Substitutions in a minibinder against a bacterial DUF4326 domain-containing protein

The target is a DUF4326 domain-containing protein from bacteria, with this sequence: MTAPRRVQRTRKAGQPGIPDGARYVGRPTRWGNPFRISHDRRGPVVHCPDGSELFGFADDANARDWAVAEFRVWIREPEQADLLAAARRALAGRDLACWCAVPAEGEPDHCHAAVLLQISNSPAEASS

The starting design is a 64-residue minibinder: SDEEMIASMIANGISKYPARFIVFWLKESNKKGPVTLKAIQKRFPYYDAELNKDGSATFRPKPQ

Co-folded model of the target and the binder:
Amino acid sequence: MTAPRRVQRTRKAGQPGIPDGARYVGRPTRWGNPFRISHDRRGPVVHCPDGSELFGFADDANARDWAVAEFRVWIREPEQADLLAAARRALAGRDLACWCAVPAEGEPDHCHAAVLLQISNSPAEASS
Amino acid sequence: SDEEMIASMIANGISKYPARFIVFWLKESNKKGPVTLKAIQKRFPYYDAELNKDGSATFRPKPQ
Repeated sequence: MTAPRRVQRTRKAGQPGIPDGARYVGRPTRWGNPFRISHDRRGPVVHCPDGSELFGFADDANARDWAVAEFRVWIREPEQADLLAAARRALAGRDLACWCAVPAEGEPDHCHAAVLLQISNSPAEASS
Repeated sequence: SDEEMIASMIANGISKYPARFIVFWLKESNKKGPVTLKAIQKRFPYYDAELNKDGSATFRPKPQ
């Protein structure tokens, strides 16, 4: 009955670690952020869907915020119309789980799952 | 504007992801003072850059 939330998937013995009623949206599911981050001697590297690599970030948080911001734009592009429509149907009204820690109250959520939560529960979705 | 600069870079054959990244970097760097062409070319070695009269830059992929 409450508004859907971003929740954390945890490692638990004998369990998938996903809270009841939540949908896992991390990799390798189709809901995963395709802007993947790795590390090498250049520091954090964001790997874009077309194979481009971005580097020279100030720190890990900066790279992660960039990858999530790009995901926000990417999921709304025409090429992702089917994926976006599927996300709105499958994820609306559900808590969304990722391995990322849930932020403290009042802190921004740096996870792509927060983008999916917002997109899937837009006012247009809520009114239908 | 940022959107116009990004569109110009894409028209020149640059992927939109580097294009948005470069524009952001230029804005952040300009907070410390005007960015030199040499600094741009050092930071983004895969592109040719030219500075425009208004302080903006035009980017093209390097020929191969």

All structures and binding outcomes here come from computation, and none has been measured in an experiment.

The binder meets the target mainly through its second helix. On that helix, Tyr17 rests against the target's Phe35, Cys48, Pro49 and Asp50, while Pro18, Phe21 and Phe24 cover a largely hydrophobic surface that includes the target's Leu54, Phe55, Phe57 and Trp66. Lys16 and Arg20 form salt bridges with the target's Glu77 and Glu70, respectively. Just before the helix, the binder's Ser15 hydrogen-bonds to the target's Asp50 and Ser52. From the third helix, Arg43 hydrogen-bonds to the backbone of the target's Phe55 and lies against Gly56. Each mutant is compared with the working design, the best one so far, which at the outset is the starting design.

F21T puts a small, branched, polar side chain on the second helix, where the binder's Phe21 touches the target's Leu54, Phe55, Phe57 and Trp66. The mutant ranks far worse. It yields no reliable bound arrangement, so its contacts cannot be read. Threonine probably leaves much of the space of the ring empty, and its branch close to the backbone is also a poor fit for a helix.

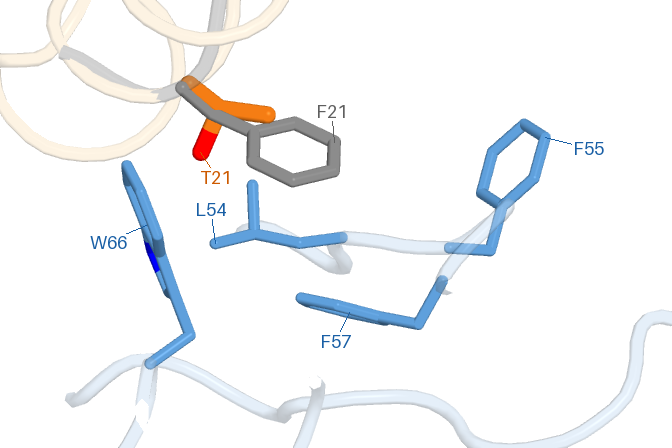
F21T, overlaid on the earlier design's pose beside the target's Leu54, Phe55, Phe57 and Trp66, with the old side chain gray, the new one orange and target residues blue. Dashes in these pictures mark polar contacts in a single prediction; the text goes by what most predictions agree on, which may be fewer bonds.

Y17R exchanges the binder's Tyr17, which lies against the target's Phe35, Cys48, Pro49 and Asp50, for a long cationic side chain. Predicted affinity decreases sharply, and the binder's placement on the target becomes uncertain. Although arginine could in principle pair with Asp50, the rest of this site is mostly nonpolar and seems better served by a broad ring than by a flexible, charged chain.

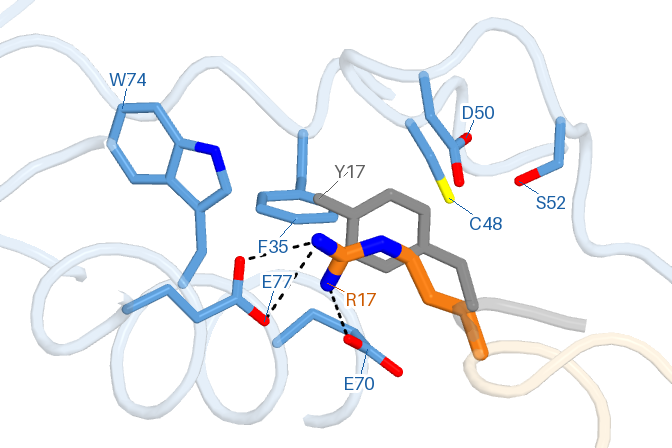
Y17R, with the target's Phe35, Cys48, Asp50 and neighboring residues.

The binder's Pro18, early in the second helix, touches Ser52 and Leu54 on a target strand. P18L makes this side chain longer and more flexible, and the result is a poorer predicted binder. Leucine keeps the contact with Leu54 but not with Ser52. Extra hydrophobic bulk does not pay here, perhaps because the space against the strand suits a more compact residue.

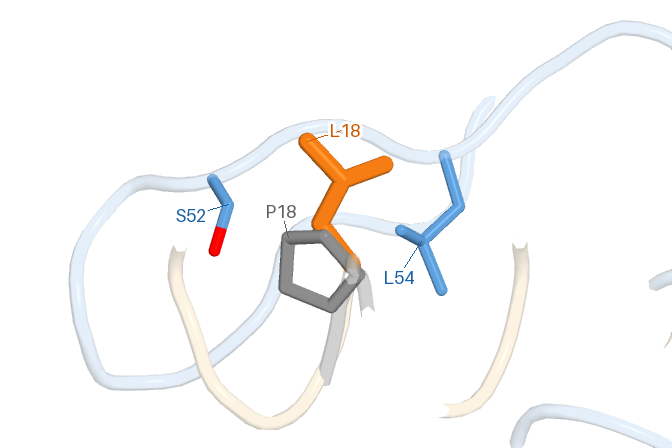
P18L, next to the target's Ser52 and Leu54.

K16Y replaces the binder's Lys16, the salt-bridge partner of the target's Glu77, with a neutral aromatic residue. This mutant ranks far below the working design, and no trustworthy complex emerges. Tyrosine can donate a hydrogen bond but cannot balance the glutamate's charge, so loss of the ion pair is a likely cause.

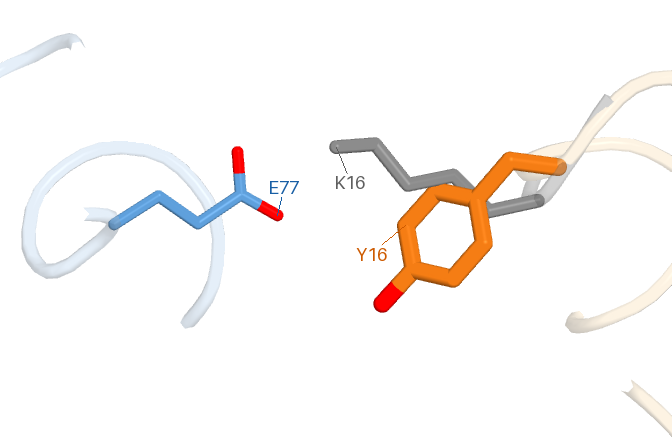
K16Y, with the target's Glu77.

K16E reverses the charge of the same lysine, opposite the target's Glu77. It is a much poorer predicted binder, again without a dependable binding mode. Two carboxylates would be expected to repel each other, but the neutral tyrosine also fares badly, so the simplest explanation for both is the missing positive charge. The working design keeps Lys16.

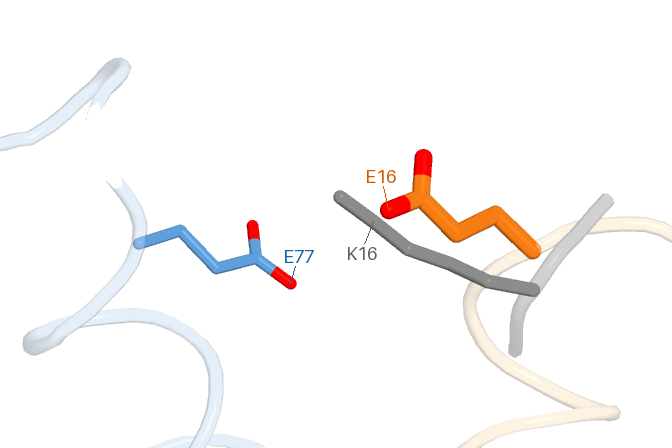
K16E, with the target's Glu77.

Farther along the second helix, the binder's Phe24 sits against the target's Trp66. F24L keeps the position hydrophobic while removing the ring. Predicted affinity decreases by a large margin. Leu24 makes only a grazing contact with Trp66, which suggests that hydrophobicity alone is insufficient and that the reach and flat face of phenylalanine are needed to meet the indole.

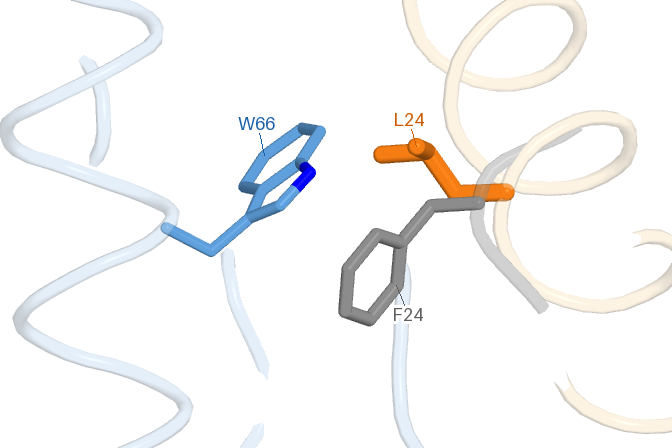
F24L, beside the target's Trp66.

F21E brings a carboxylate to the site where the binder's Phe21 meets the target's Leu54, Phe55, Phe57 and Trp66. The mutant ranks worse. Glu21 still touches Leu54 and Trp66 and adds a hydrogen bond to Trp66, but it reaches neither phenylalanine. Elsewhere, the binder's Ser15 loses its hydrogen bonds to the target's Asp50 and Ser52, and Phe24 comes away from Trp66. The new hydrogen bond apparently cannot repay the lost ring packing and the cost of placing a charge among nonpolar residues.

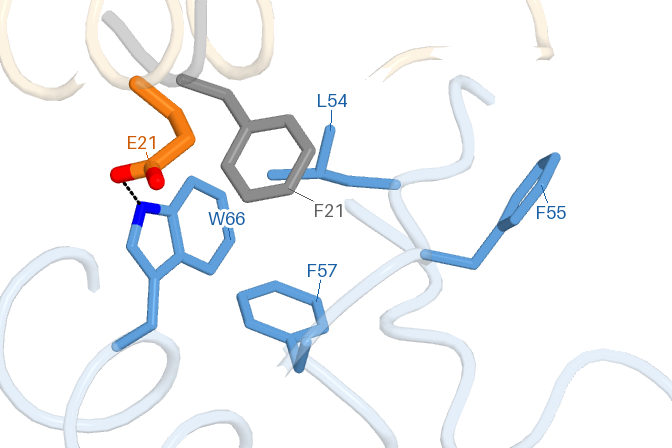
F21E, among the target's Leu54, Phe55, Phe57 and Trp66.

The binder's Arg20 forms a salt bridge with Glu70 on a target helix. R20K preserves the charge, with an amine in place of the guanidinium group. Predicted affinity decreases steeply. Lys20 lies against Glu70 and pairs with both Glu70 and Glu77, yet the binder's Ser15 hydrogen bonds and the contact of Phe24 with the target's Trp66 disappear. Arginine's longer, planar end may hold the helix in a position that lysine does not reproduce. An extra salt bridge can thus accompany a poorer predicted interface overall.

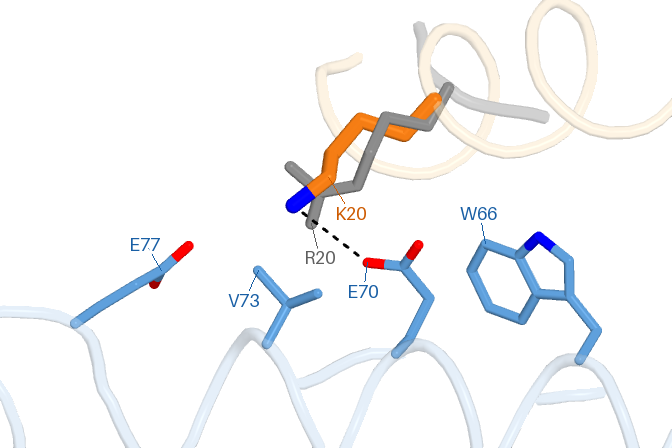
R20K, with the target's Trp66, Glu70, Val73 and Glu77.

F21N tries a short, neutral amide in place of the binder's Phe21 ring, which contacts the target's Leu54, Phe55, Phe57 and Trp66. It is a poorer predicted binder than the working design. Asn21 retains Leu54 and Trp66 but misses Phe55 and Phe57. The binder's Arg20 packs more closely on the target's Glu70, while Ser15 again loses its hydrogen bonds. Since this decline comes without any added charge, the absent ring looks like the problem shared with threonine and glutamate.

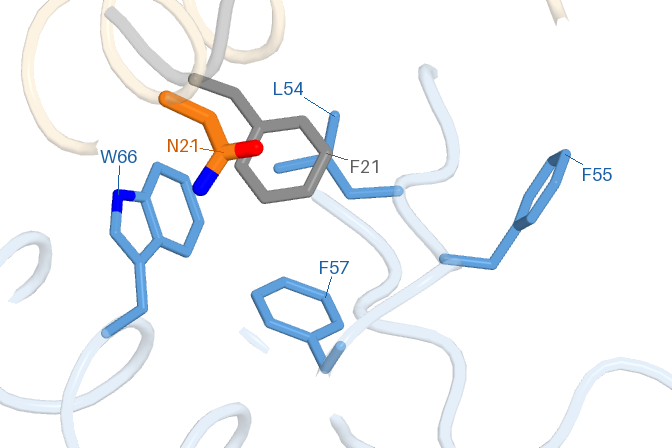
F21N, among the target's Leu54, Phe55, Phe57 and Trp66.

R20S shortens the binder's Arg20 and removes the charge that pairs with the target's Glu70. The mutant ranks worse. Ser20 hydrogen-bonds to Glu70, and the interface rearranges: the binder's Tyr17 gains contact with the target's Trp66 and Glu70, and Arg43 gains a hydrogen bond to the backbone of Gly56. Meanwhile Ser15 lets go of the target's Asp50 and Ser52, and Pro18 leaves Ser52. The new contacts may partly compensate, which could explain why serine costs less than lysine, although neither matches arginine.

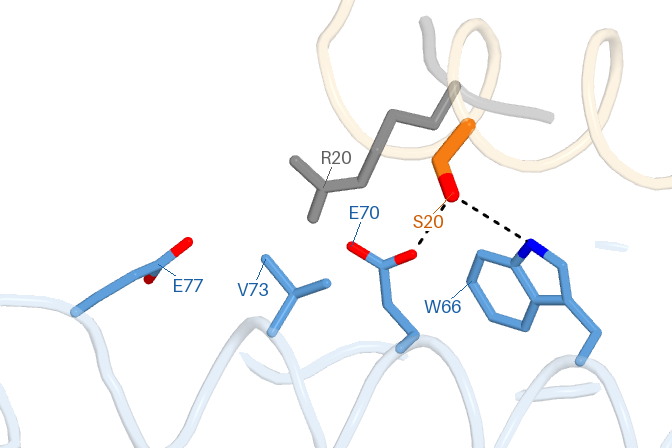
R20S, with the target's Trp66, Glu70, Val73 and Glu77.

F21H substitutes a smaller, more polar aromatic ring for the binder's Phe21, which rests on the target's Leu54, Phe55, Phe57 and Trp66. Predicted affinity increases, and this mutant becomes the working design. His21 keeps Leu54, Phe57 and Trp66, giving up only Phe55. Unlike glutamate and asparagine, it reaches Phe57 and leaves the binder's Ser15 hydrogen bonds intact. A flat ring therefore seems to suit this site, though the contacts do not explain why histidine surpasses phenylalanine.

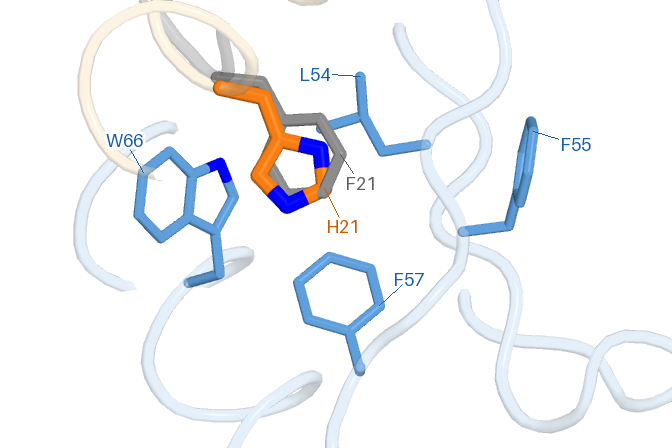
F21H, among the target's Leu54, Phe55, Phe57 and Trp66.

In the working design, now carrying His21, the binder's Tyr46 sits in a loop after the third helix and touches the target's Phe55. Y46F removes only its hydroxyl group. The mutant is a poorer predicted binder. Phe46 still touches Phe55, so the contacts offer no clear reason. The hydroxyl may help through solvation or by steadying the binder's own loop.

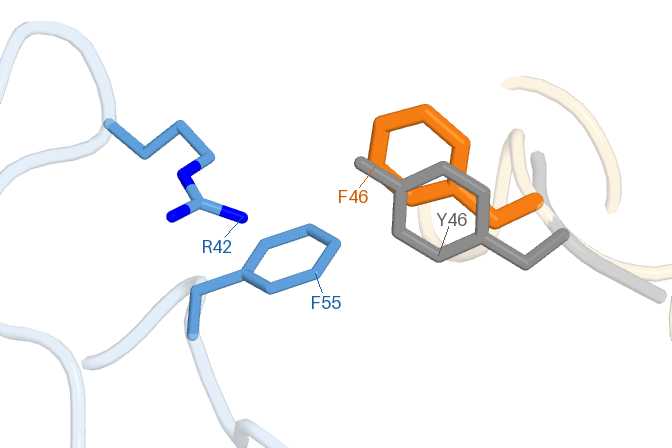
Y46F, near the target's Arg42 and Phe55.

P18V places a short, branched hydrophobic residue where the binder's Pro18 meets the target's Ser52 and Leu54. The mutant ranks better and becomes the working design, which now holds both Val18 and His21. Valine touches Leu54 and loses Ser52, just as leucine does, so the contacts alone cannot separate them. Valine is closer to proline in size and may fit against the strand more snugly. The comparison is imperfect, because leucine is tested with Phe21 and valine with His21.

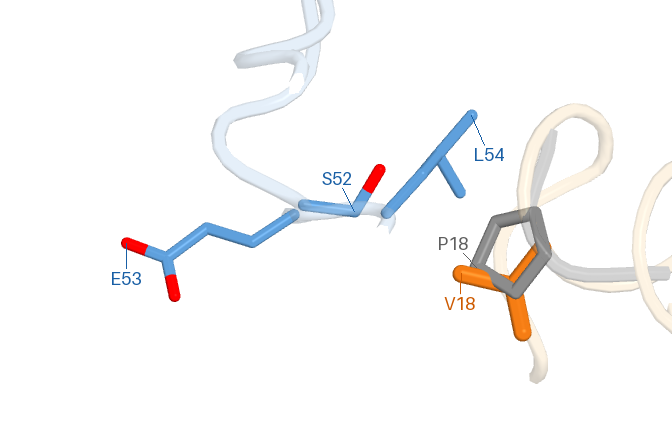
P18V, next to the target's Ser52, Glu53 and Leu54.

P45A trims the binder's Pro45, a loop residue that, like its neighbor Tyr46, lies against the target's Phe55. Predicted affinity decreases. Ala45 has no persistent contact with the target. Proline probably supplies a nonpolar surface for the aromatic ring, and its restricted backbone may also keep the loop in shape.

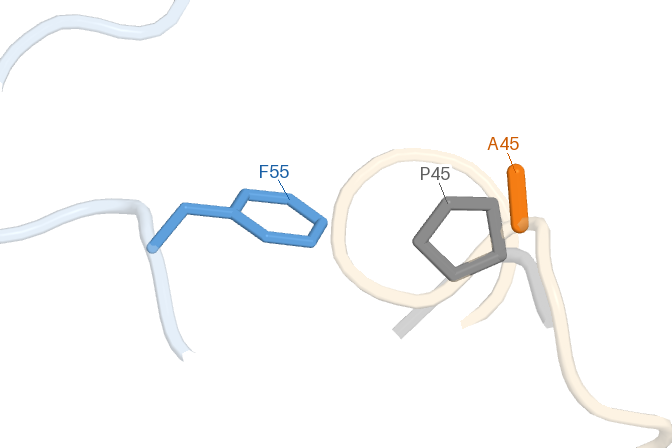
P45A, beside the target's Phe55.

R20W sets a bulky, neutral indole in place of the binder's Arg20, which pairs with the target's Glu70. This mutant ranks far worse than the working design. Trp20 rests against Glu70 and Val73, but the salt bridge is gone, and the added packing does not appear to replace it. Taken with lysine and serine, the result suggests that both the charge and the shape of arginine matter.

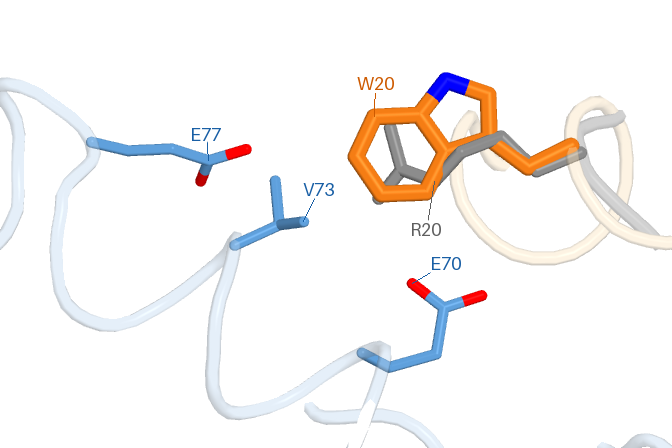
R20W, with the target's Glu70, Val73 and Glu77.

Y17R is tried again, this time alongside Val18 and His21, with the binder's Tyr17 still touching the target's Phe35, Cys48, Pro49 and Asp50. The mutant is a far poorer predicted binder, and its position on the target cannot be assigned with confidence. The same result in both backgrounds supports the view that this site depends on tyrosine's ring packing.

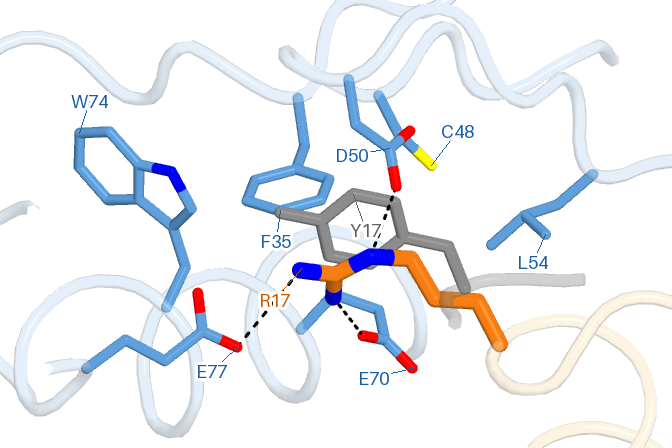
Y17R, with the target's Phe35, Cys48, Asp50, Leu54 and surrounding residues.

The best design overall carries F21H and P18V. It ranks far better than the starting design, and its interface is predicted with confidence. Its sequence is: SDEEMIASMIANGISKYVARHIVFWLKESNKKGPVTLKAIQKRFPYYDAELNKDGSATFRPKPQ

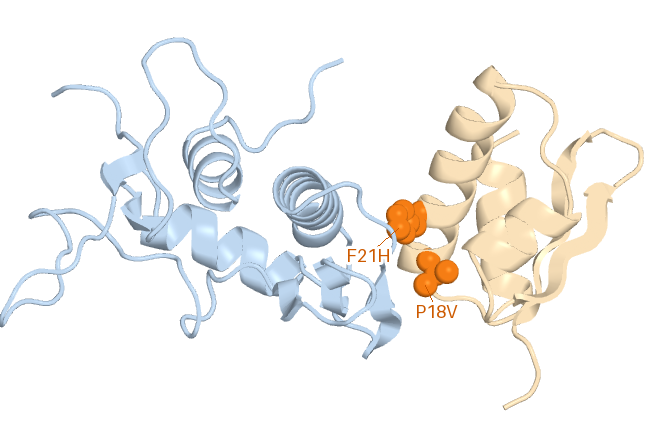
The whole final complex, with the target pale blue, the binder pale orange and the side chains changed by P18V and F21H as orange spheres.

For this target, the predictions favor a binder helix that combines aromatic packing with well-placed positive charges. They favor tyrosine at binder position 17 against the target's Phe35, Cys48, Pro49 and Asp50, a ring at 21 against Leu54, Phe57 and Trp66, with histidine the best tried, and phenylalanine at 24 to reach Trp66. Position 18 does best with compact valine against Leu54. The target's Glu77 calls for lysine at 16, and its Glu70 for arginine at 20. In the binder's loop, Pro45 and Tyr46 are worth keeping against the target's Phe55. The binder's Ser15 and Arg43 are never substituted, but their hydrogen bonds remain in the best design, and those of Ser15 vanish in several poorer mutants.

The predictions argue against replacing the rings at 17, 21 or 24 with nonaromatic side chains, removing or reversing the positive charges, and lengthening position 18 to leucine. They also advise caution with conservative substitutions, since R20K, F24L and Y46F all lower predicted affinity, and a newly gained contact is worth little if the rest of the interface loosens.